The starting design is a 74-residue helical minibinder that lays its first helix across small ribosomal subunit protein uS15 from Hyperthermus butylicus. All structures here are predictions, and every effect on binding is judged by computation, with nothing measured in the lab.

Target sequence: MAGKRRKKGRSHSTRPATPTVPKWIQYDPEEIEEIIVDLARKGYGPSMIGIILRDQFGIPLVKPILGKSITEVLEERGIKMVVPEDLFRLIEKAVNLRRHLEEHPKDTHAKKGLLDLESKIRRLAEYYKRVGKLPRDWKYDPQQAKLLVAGGLYREEKPAS

Starting binder sequence: GPEEHERAIDDGIMLFIELLDVMKEKGIDDEASLKQAHDLQARHRHEEDPEEQRRLYREVRRLLERLIAEGRRQ

A model of the two together, with the target as the first chain:
């Protein structure tokens, strides 16, 4: 029985035990919604917000708790993505790669990668225009892409002043 | 972690574009088929559980493999 003195290497037993309260119990639905909005305003997309809620806030799944998705929470607050999240990610990568090529114009591997990436951007945009997730006149233009990325994933609805 | 999650999302986007290309090549452009493919990919992209996200990725990949195997018109 005294062998319950455990592993001597359990210096963990000498560490102060922090009282354990499951983190998600500390947050009511309204608090979770505010966390979601705060993360979106920092530029995190809905997919990444979900991971942050799980990993850093201990909130495993949002929809069972709130009855709605992260995107729905954001839209109720007037926070809308300028393009679908996956398209924005590809455009952001293309803008970064184009910037890299300005500094390293002889990087032929990166140049080929940019051409391939821009082809994928155009194909994905064509799909989203067909299904109504993008305006039908939307076009990928590298100069406008720089501005798009600089403005971030989201725009907030504002009243006319 | 966050880096692995970001890579998983990117992998799913590339797979979805490949699926769209194969569907176009096979002449599959009806709204129902495109919605099925999109909804599956959207589920993958928004899945917070890493194991379920990997399962959804494999489901998209099996759909792609079935379309390739069904002959040249499908």
């Amino acid at each position: 029985m005294a062998g319950k003195r455990r592993k001597k290497g359990r210096s963990h037993s000498t560490r102060p035990a922090t009282p354990t309260v499951p983190k998600w119990i500390q947050y009511d639905p309204e608090e979770i919604e505010e966390i979601i909005v705060d993360l979106a305003r920092k530029g995190y997309g809905p997919s990444m917000i979900g991971i942050i809620l799980r990993d850093q806030f201990g909130i495993p799944l949002v929809k069972p708790i709130l009855g709605k998705s992260i995107t729905e929470v954001l839209e109720e607050r007037g926070i809308k993505m300028v393009v679908p999240e996956d398209l924005f990610r590809l455009i952001e990568k293309a803008v970064n790669l184009r910037r890299h090529l300005e500094e390293h114009p002889k990087d032929t591997h990166a140049k080929k990668g940019l051409l391939d990436l821009e082809s994928k951007i155009r194909r994905l945009a064509e799909y989203y225009k067909r299904v109504g997730k993008l305006p039908r006149d939307w076009k990928y233009d590298p100069q406008q892409a720089k501005l798009l990325v600089a403005g971030g994933l989201y725009r907030e609805e504002k009243p006319a002043s | 972690g966050p880096e692995e999650h970001e890579r998983a999302i990117d992998d799913g986007i590339m797979l979805f574009i490949e699926l769209l290309d194969v569907m176009k090549e096979k002449g599959i452009d009806d709204e129902a088929s495109l919605k099925q493919a999109h909804d599956l990919q959207a589920r993958h992209r928004h899945e917070e559980d890493p194991e379920e996200q990997r399962r959804l990725y494999r489901e998209v990949r099996r759909l792609l493999e079935r379309l390739i195997a069904e002959g040249r018109r499908q």

Along binder helix 1, Ile13, Met14, Phe16 and Ile17 cover a patch around the target's Leu90 and Leu124. On either side, binder Asp10 pairs with target Arg89 and Lys93, and binder Asp21 with target Arg123. Helix 2 reaches the target's Tyr127, Asp86 and Ser47.

## Mutant 1: I17W/L20Y

Two helix 1 residues become aromatic: Ile17, which rests against the target's Lys120, Arg123 and Leu124, and Leu20, which touches its Tyr127. The modelled interface deteriorates sharply, and no reliable pose emerges. Crowding is a plausible cause, though either change could be responsible.

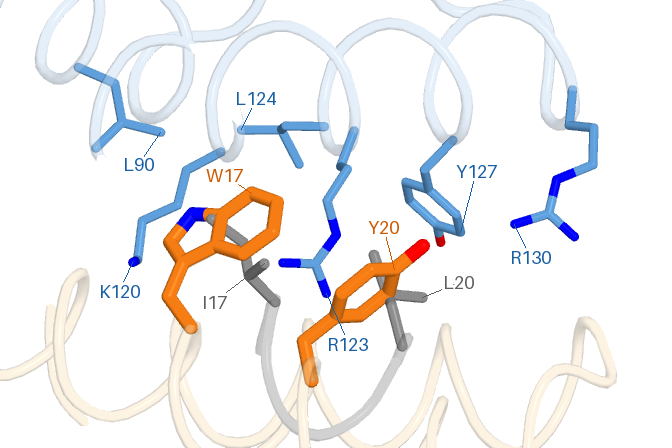
I17W/L20Y near target Lys120, Arg123, Leu124 and Tyr127, with old side chains gray, new ones orange and target residues blue. Only one of the repeated predictions is pictured each time, with dashes for its possible hydrogen bonds; some don't hold up in repeat predictions, and the text doesn't count them.

## Mutant 2: D29M/P50Q

Binder Asp29, in a loop, has a backbone hydrogen bond with target Arg130, while Pro50 in helix 3 leans on target Arg54. With both replaced, the modelled interface deteriorates. Met29 lies against Arg130 without the hydrogen bond, and Gln50 finds no lasting partner. The lost bond may matter, but neighbouring contacts also rearrange.

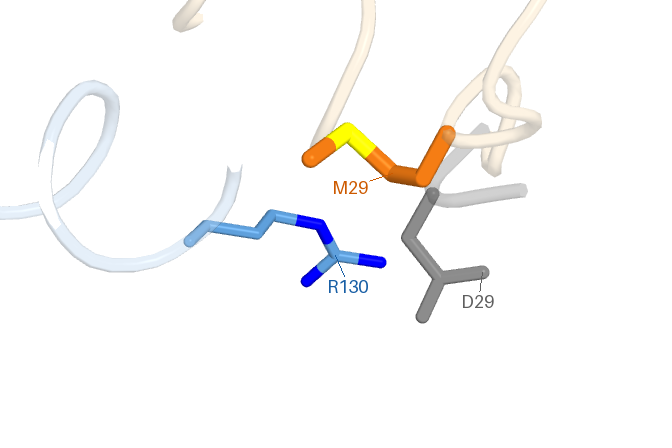
D29M beside target Arg130.

## Mutant 3: E6Y/R45K

Glu6 in helix 1 touches target Met48 and has a backbone hydrogen bond with Arg89. Arg45 in helix 2 bonds to the target's Ser47 and Asp86. The changes bring a large deterioration in the modelled interface, leaving the binder's placement uncertain. Lysine keeps the charge but may lack arginine's reach, or tyrosine may suit Arg89 less well than an acid does.

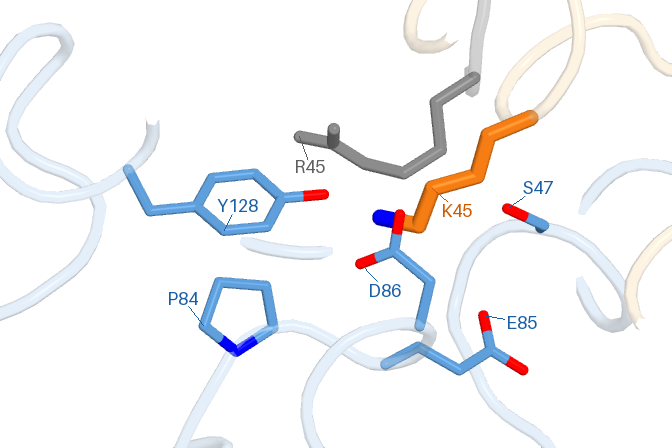
R45K with target Ser47, Glu85 and Asp86.

## Mutant 4: I13Y/M14Y

Tyrosines replace two helix 1 neighbours that share target Leu90, with Ile13 also touching Asp86 and Met14 touching Lys120. The modelled interface deteriorates badly. No pose is firm enough to interpret, but two large rings probably do not fit in the middle of the contact face.

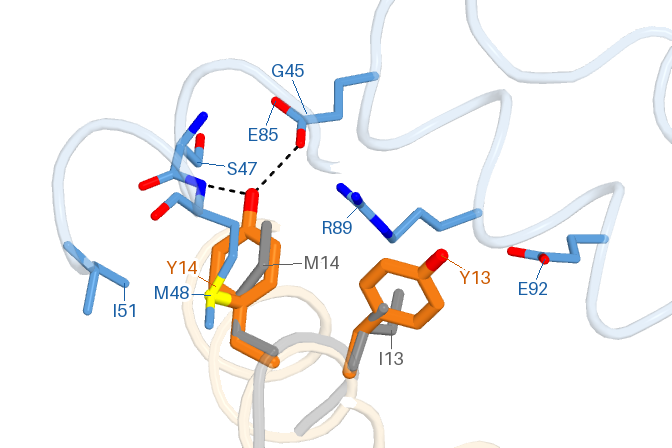
I13Y/M14Y, with the old binder overlaid on the new pose, near target Ser47, Met48, Glu85 and Arg89.

## Mutant 5: M14D/P50E

Acids replace binder Met14, which lies against target Leu90 and Lys120, and Pro50, which meets target Arg54. The modelled interface improves, and this mutant becomes the incumbent, the design on which further changes are made. Asp14 forms a salt bridge with Lys120, whereas Glu50 has no consistent contact. The bridge is the likelier explanation, although both acids could help against so basic a target.

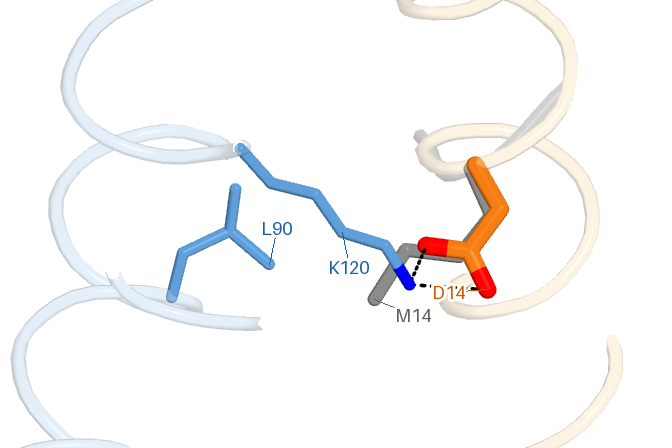
M14D beside target Leu90 and Lys120.

## Mutant 6: L20Y/L34W

Leu20 in helix 1 and Leu34 in helix 2, both touching target Tyr127, become aromatic. The result is an improved modelled interface, and both changes carry forward. The rings keep Tyr127 and reach the target's Arg130, with Tyr20 adding Glu126 and Trp34 adding Val131. Wider coverage may explain the gain. Since Tyr20 is accommodated here, Trp17 looks the likelier problem in mutant 1.

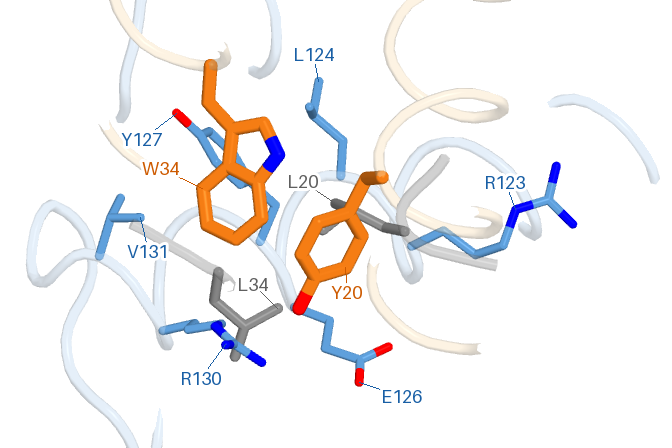
L20Y/L34W around target Glu126, Tyr127, Arg130 and Val131.

## Mutant 7: I9Q/A42I

Ile9 in helix 1 sits against target Arg89, and Ala42 in helix 2 just grazes the target's Ser47, Met48 and Ile51. Relative to the incumbent, the modelled interface deteriorates greatly. The binder moves, Gln9 only brushes Ser47, Ile42 holds no contact, and binder Phe16 leaves target Leu124 and Tyr127. Either polarity at position 9 or bulk at 42 could be unseating the helix.

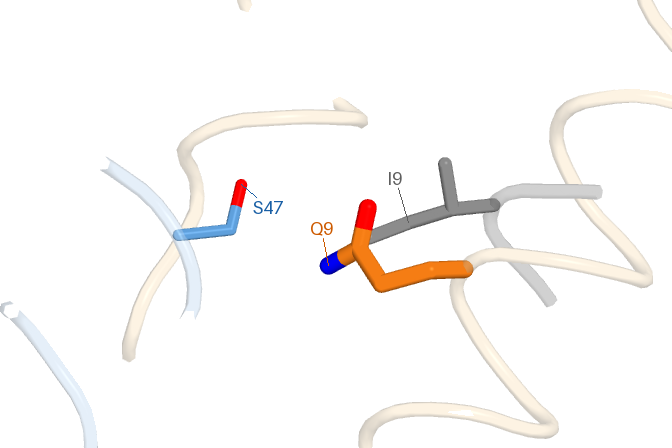
I9Q near target Ser47, with the old binder overlaid on the new pose.

## Mutant 8: F16M/H46N

Phe16 in helix 1 covers target Leu124 and Tyr127. His46 in helix 2 touches target Tyr44 and Met48 and hydrogen-bonds to Glu85. Replacing both rings makes the modelled interface deteriorate steeply. Met16 retains only Tyr127, Asn46 meets only Ser47, and binder Ile9 and Ile13 each lose a contact. The new side chains probably fill their sites less well, though their effects cannot be separated.

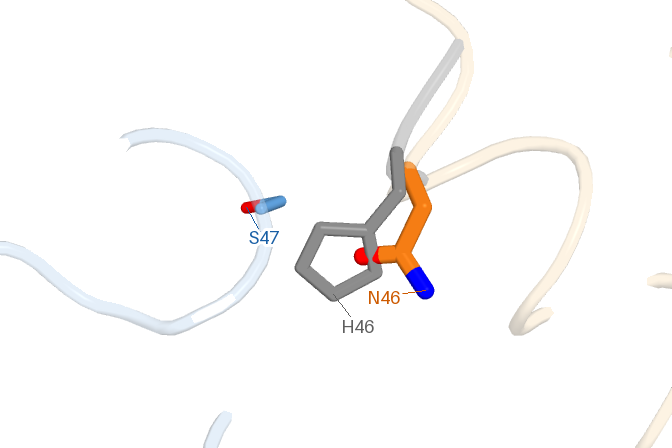
H46N near target Ser47, with the old binder superposed on the new pose.

## Mutant 9: D10W/H46Q

Tryptophan replaces Asp10, the helix 1 partner of target Arg89 and Lys93, and glutamine replaces binder His46 beside target Tyr44, Met48 and Glu85. A severe deterioration of the modelled interface follows. In a shifted pose, Trp10 lies across Arg89, Leu90 and Lys93, while Gln46 hardly reaches the target. Added bulk seems a poor substitute for the lost salt bridges and hydrogen bond.

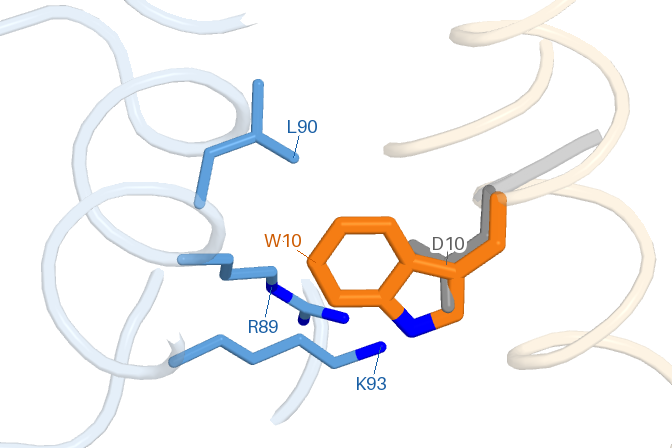
D10W with target Arg89, Leu90 and Lys93, the old binder overlaid on the new pose.

## Mutant 10: K24Y/R43F

Two basic residues turn aromatic: Lys24 in helix 1, which pairs with target Glu126, and Arg43 in helix 2, which touches target Ile51. The modelled interface deteriorates drastically, with no dependable placement of the binder. Losing the salt bridge may contribute, but there are no new contacts to confirm this.

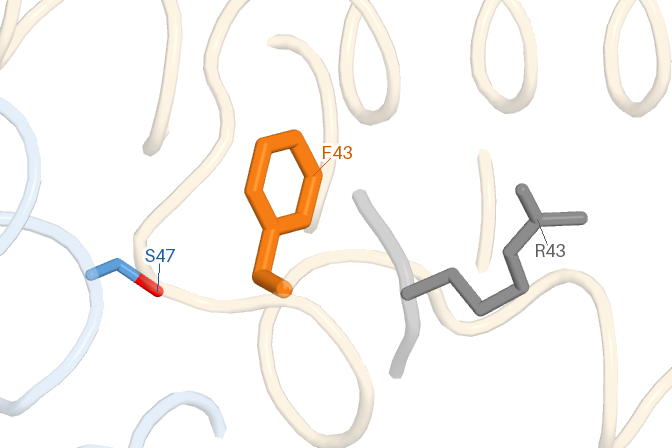
R43F near target Ser47, with the old binder superposed on the new pose.

## Mutant 11: I9D/K24H

Both changes fall in helix 1, where Ile9 rests on target Arg89 and Lys24 pairs with target Glu126. Here the modelled interface deteriorates heavily and the pose is unresolved. Aspartate might seem a natural partner for arginine, but position 9 may need nonpolar contact instead. Histidine, being mostly neutral, is also unlikely to sustain the salt bridge.

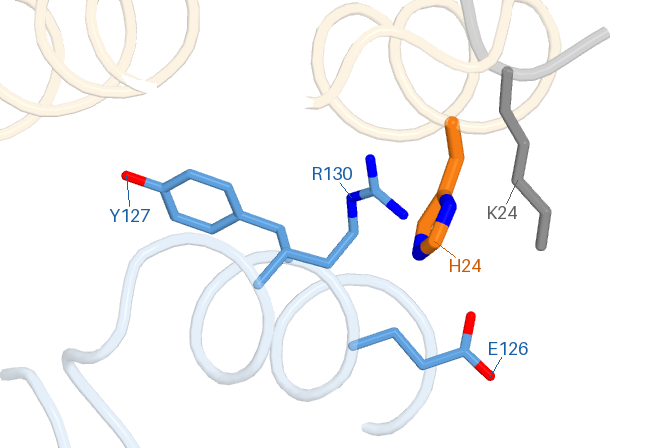
K24H with target Glu126, Tyr127 and Arg130.

## Mutant 12: I13D/D21E

Binder Ile13, against target Asp86 and Leu90, becomes an acid, and Asp21, paired with target Arg123, grows by one carbon. The deterioration in the modelled interface is large, and no credible pose results. Asp13 is the stronger suspect, since it would remove hydrophobic contact and put a negative charge beside Asp86.

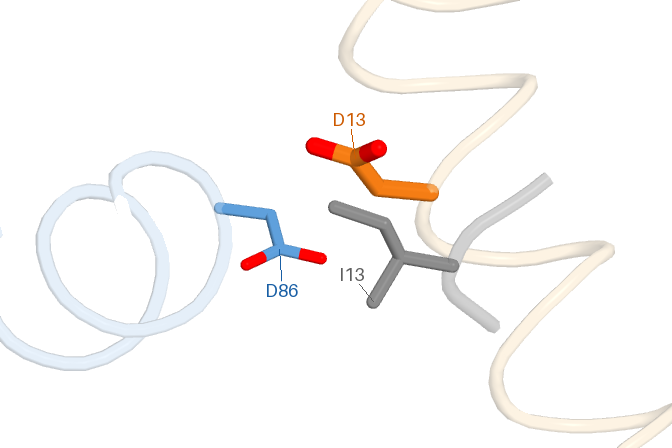
I13D near target Asp86, with the old binder overlaid on the new pose.

## Mutant 13: Y20L/H38N

Binder Tyr20, spanning target Glu126, Tyr127 and Arg130, returns to leucine. His38 in helix 2, which touches and hydrogen-bonds to target Tyr128, becomes asparagine. The modelled interface deteriorates. As the pose shifts, Leu20 settles on Arg123 and Tyr127, Asn38 bonds to Tyr127, and binder Ile9 leaves target Arg89. The tyrosine's longer reach may have helped hold the helix in place.

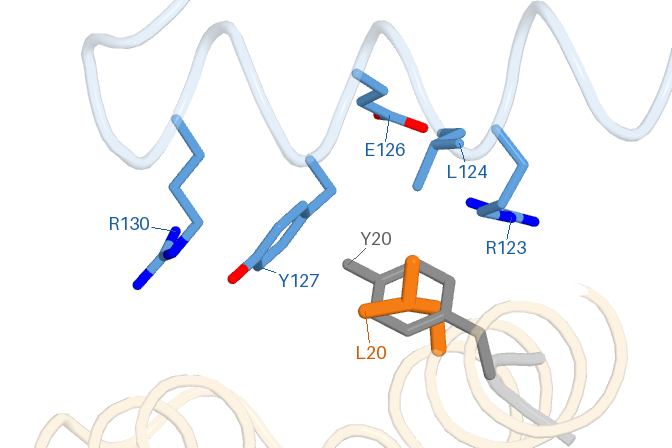
Y20L among target Arg123, Glu126, Tyr127 and Arg130.

## Mutant 14: W34Y/H46N

In helix 2, Trp34 covers target Tyr127, Arg130 and Val131, while His46 engages target Tyr44, Met48 and Glu85. With these changes the modelled interface deteriorates. Tyr34 keeps only Tyr127, and Asn46 touches Ser47, Met48 and Ile51 without bonding to Glu85. Every mutant replacing His46 loses that bond and fares worse, suggesting that it matters, although each carries a second change.

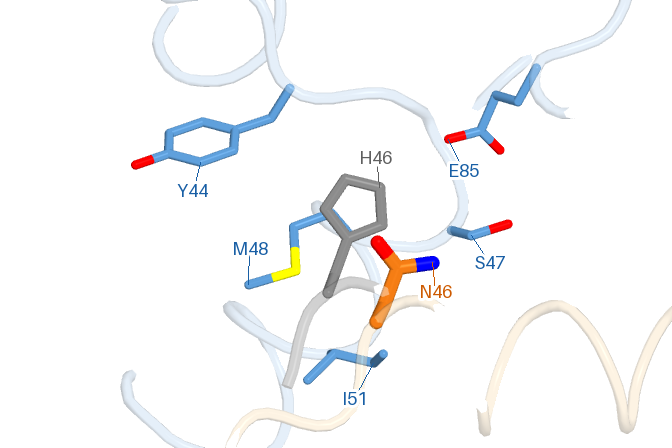
H46N among target Tyr44, Ser47, Met48, Ile51 and Glu85.

## Mutant 15: W34L/H38N

Binder Trp34, on target Tyr127, Arg130 and Val131, reverts to leucine, and asparagine replaces His38, the partner of target Tyr128. The modelled interface improves, making this the incumbent. Leu34 touches only Tyr127, Asn38 keeps the hydrogen bond to Tyr128, and binder Glu31 gains a salt bridge with Arg130, perhaps because the smaller leucine leaves room. Trp34 thus appears dispensable, and losing Tyr20 becomes the likelier cause of the decline in mutant 13.

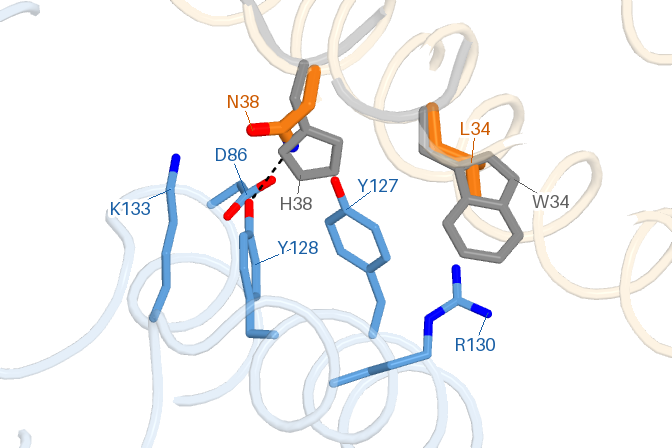
W34L/H38N near target Tyr127, Tyr128 and Arg130, with the old binder overlaid on the new pose.

## What the predictions favor

The best design is mutant 15, which differs from the start by M14D/L20Y/H38N/P50E. Its interface is confidently predicted and, as modelled, greatly improved over the original.

Final binder sequence: GPEEHERAIDDGIDLFIELYDVMKEKGIDDEASLKQANDLQARHRHEEDEEEQRRLYREVRRLLERLIAEGRRQ

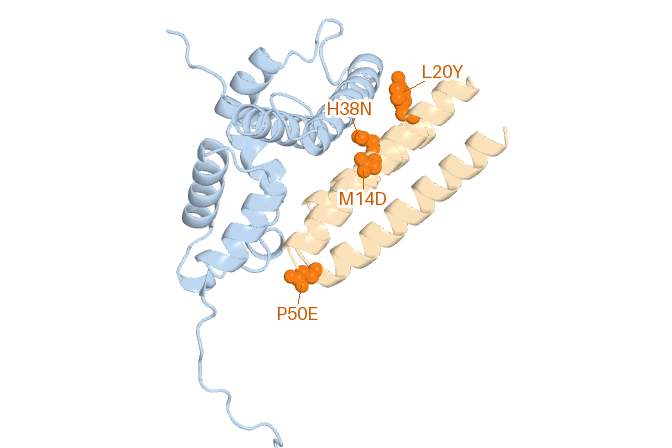
The final complex, with the target pale blue, the binder pale orange and side chains that differ from the start as orange spheres.

The predictions favor a helix with a nonpolar stripe bordered by matched charges. Binder Ile9, Ile13, Phe16 and Ile17 form the stripe, running from target Arg89 and Leu90 to Leu124 and Tyr127, and binder Tyr20 extends it with a ring that also hydrogen-bonds to target Glu126. Acids at binder positions 6, 10, 14, 21 and 31 meet the target's Arg89, Lys93, Lys120, Arg123 and Arg130, while binder Lys24 pairs with Glu126.

On helix 2, the favored set is a compact Leu34 against target Tyr127, Asn38 bonded to target Tyr128, and Arg45 and His46 engaging target Glu85.

Because changes come in pairs, lessons about single positions remain inferences. With that caution, the predictions argue against large rings at binder positions 10, 13, 14 and 17, polar residues at 9 and 13, and giving up Phe16, Tyr20, Lys24 or His46.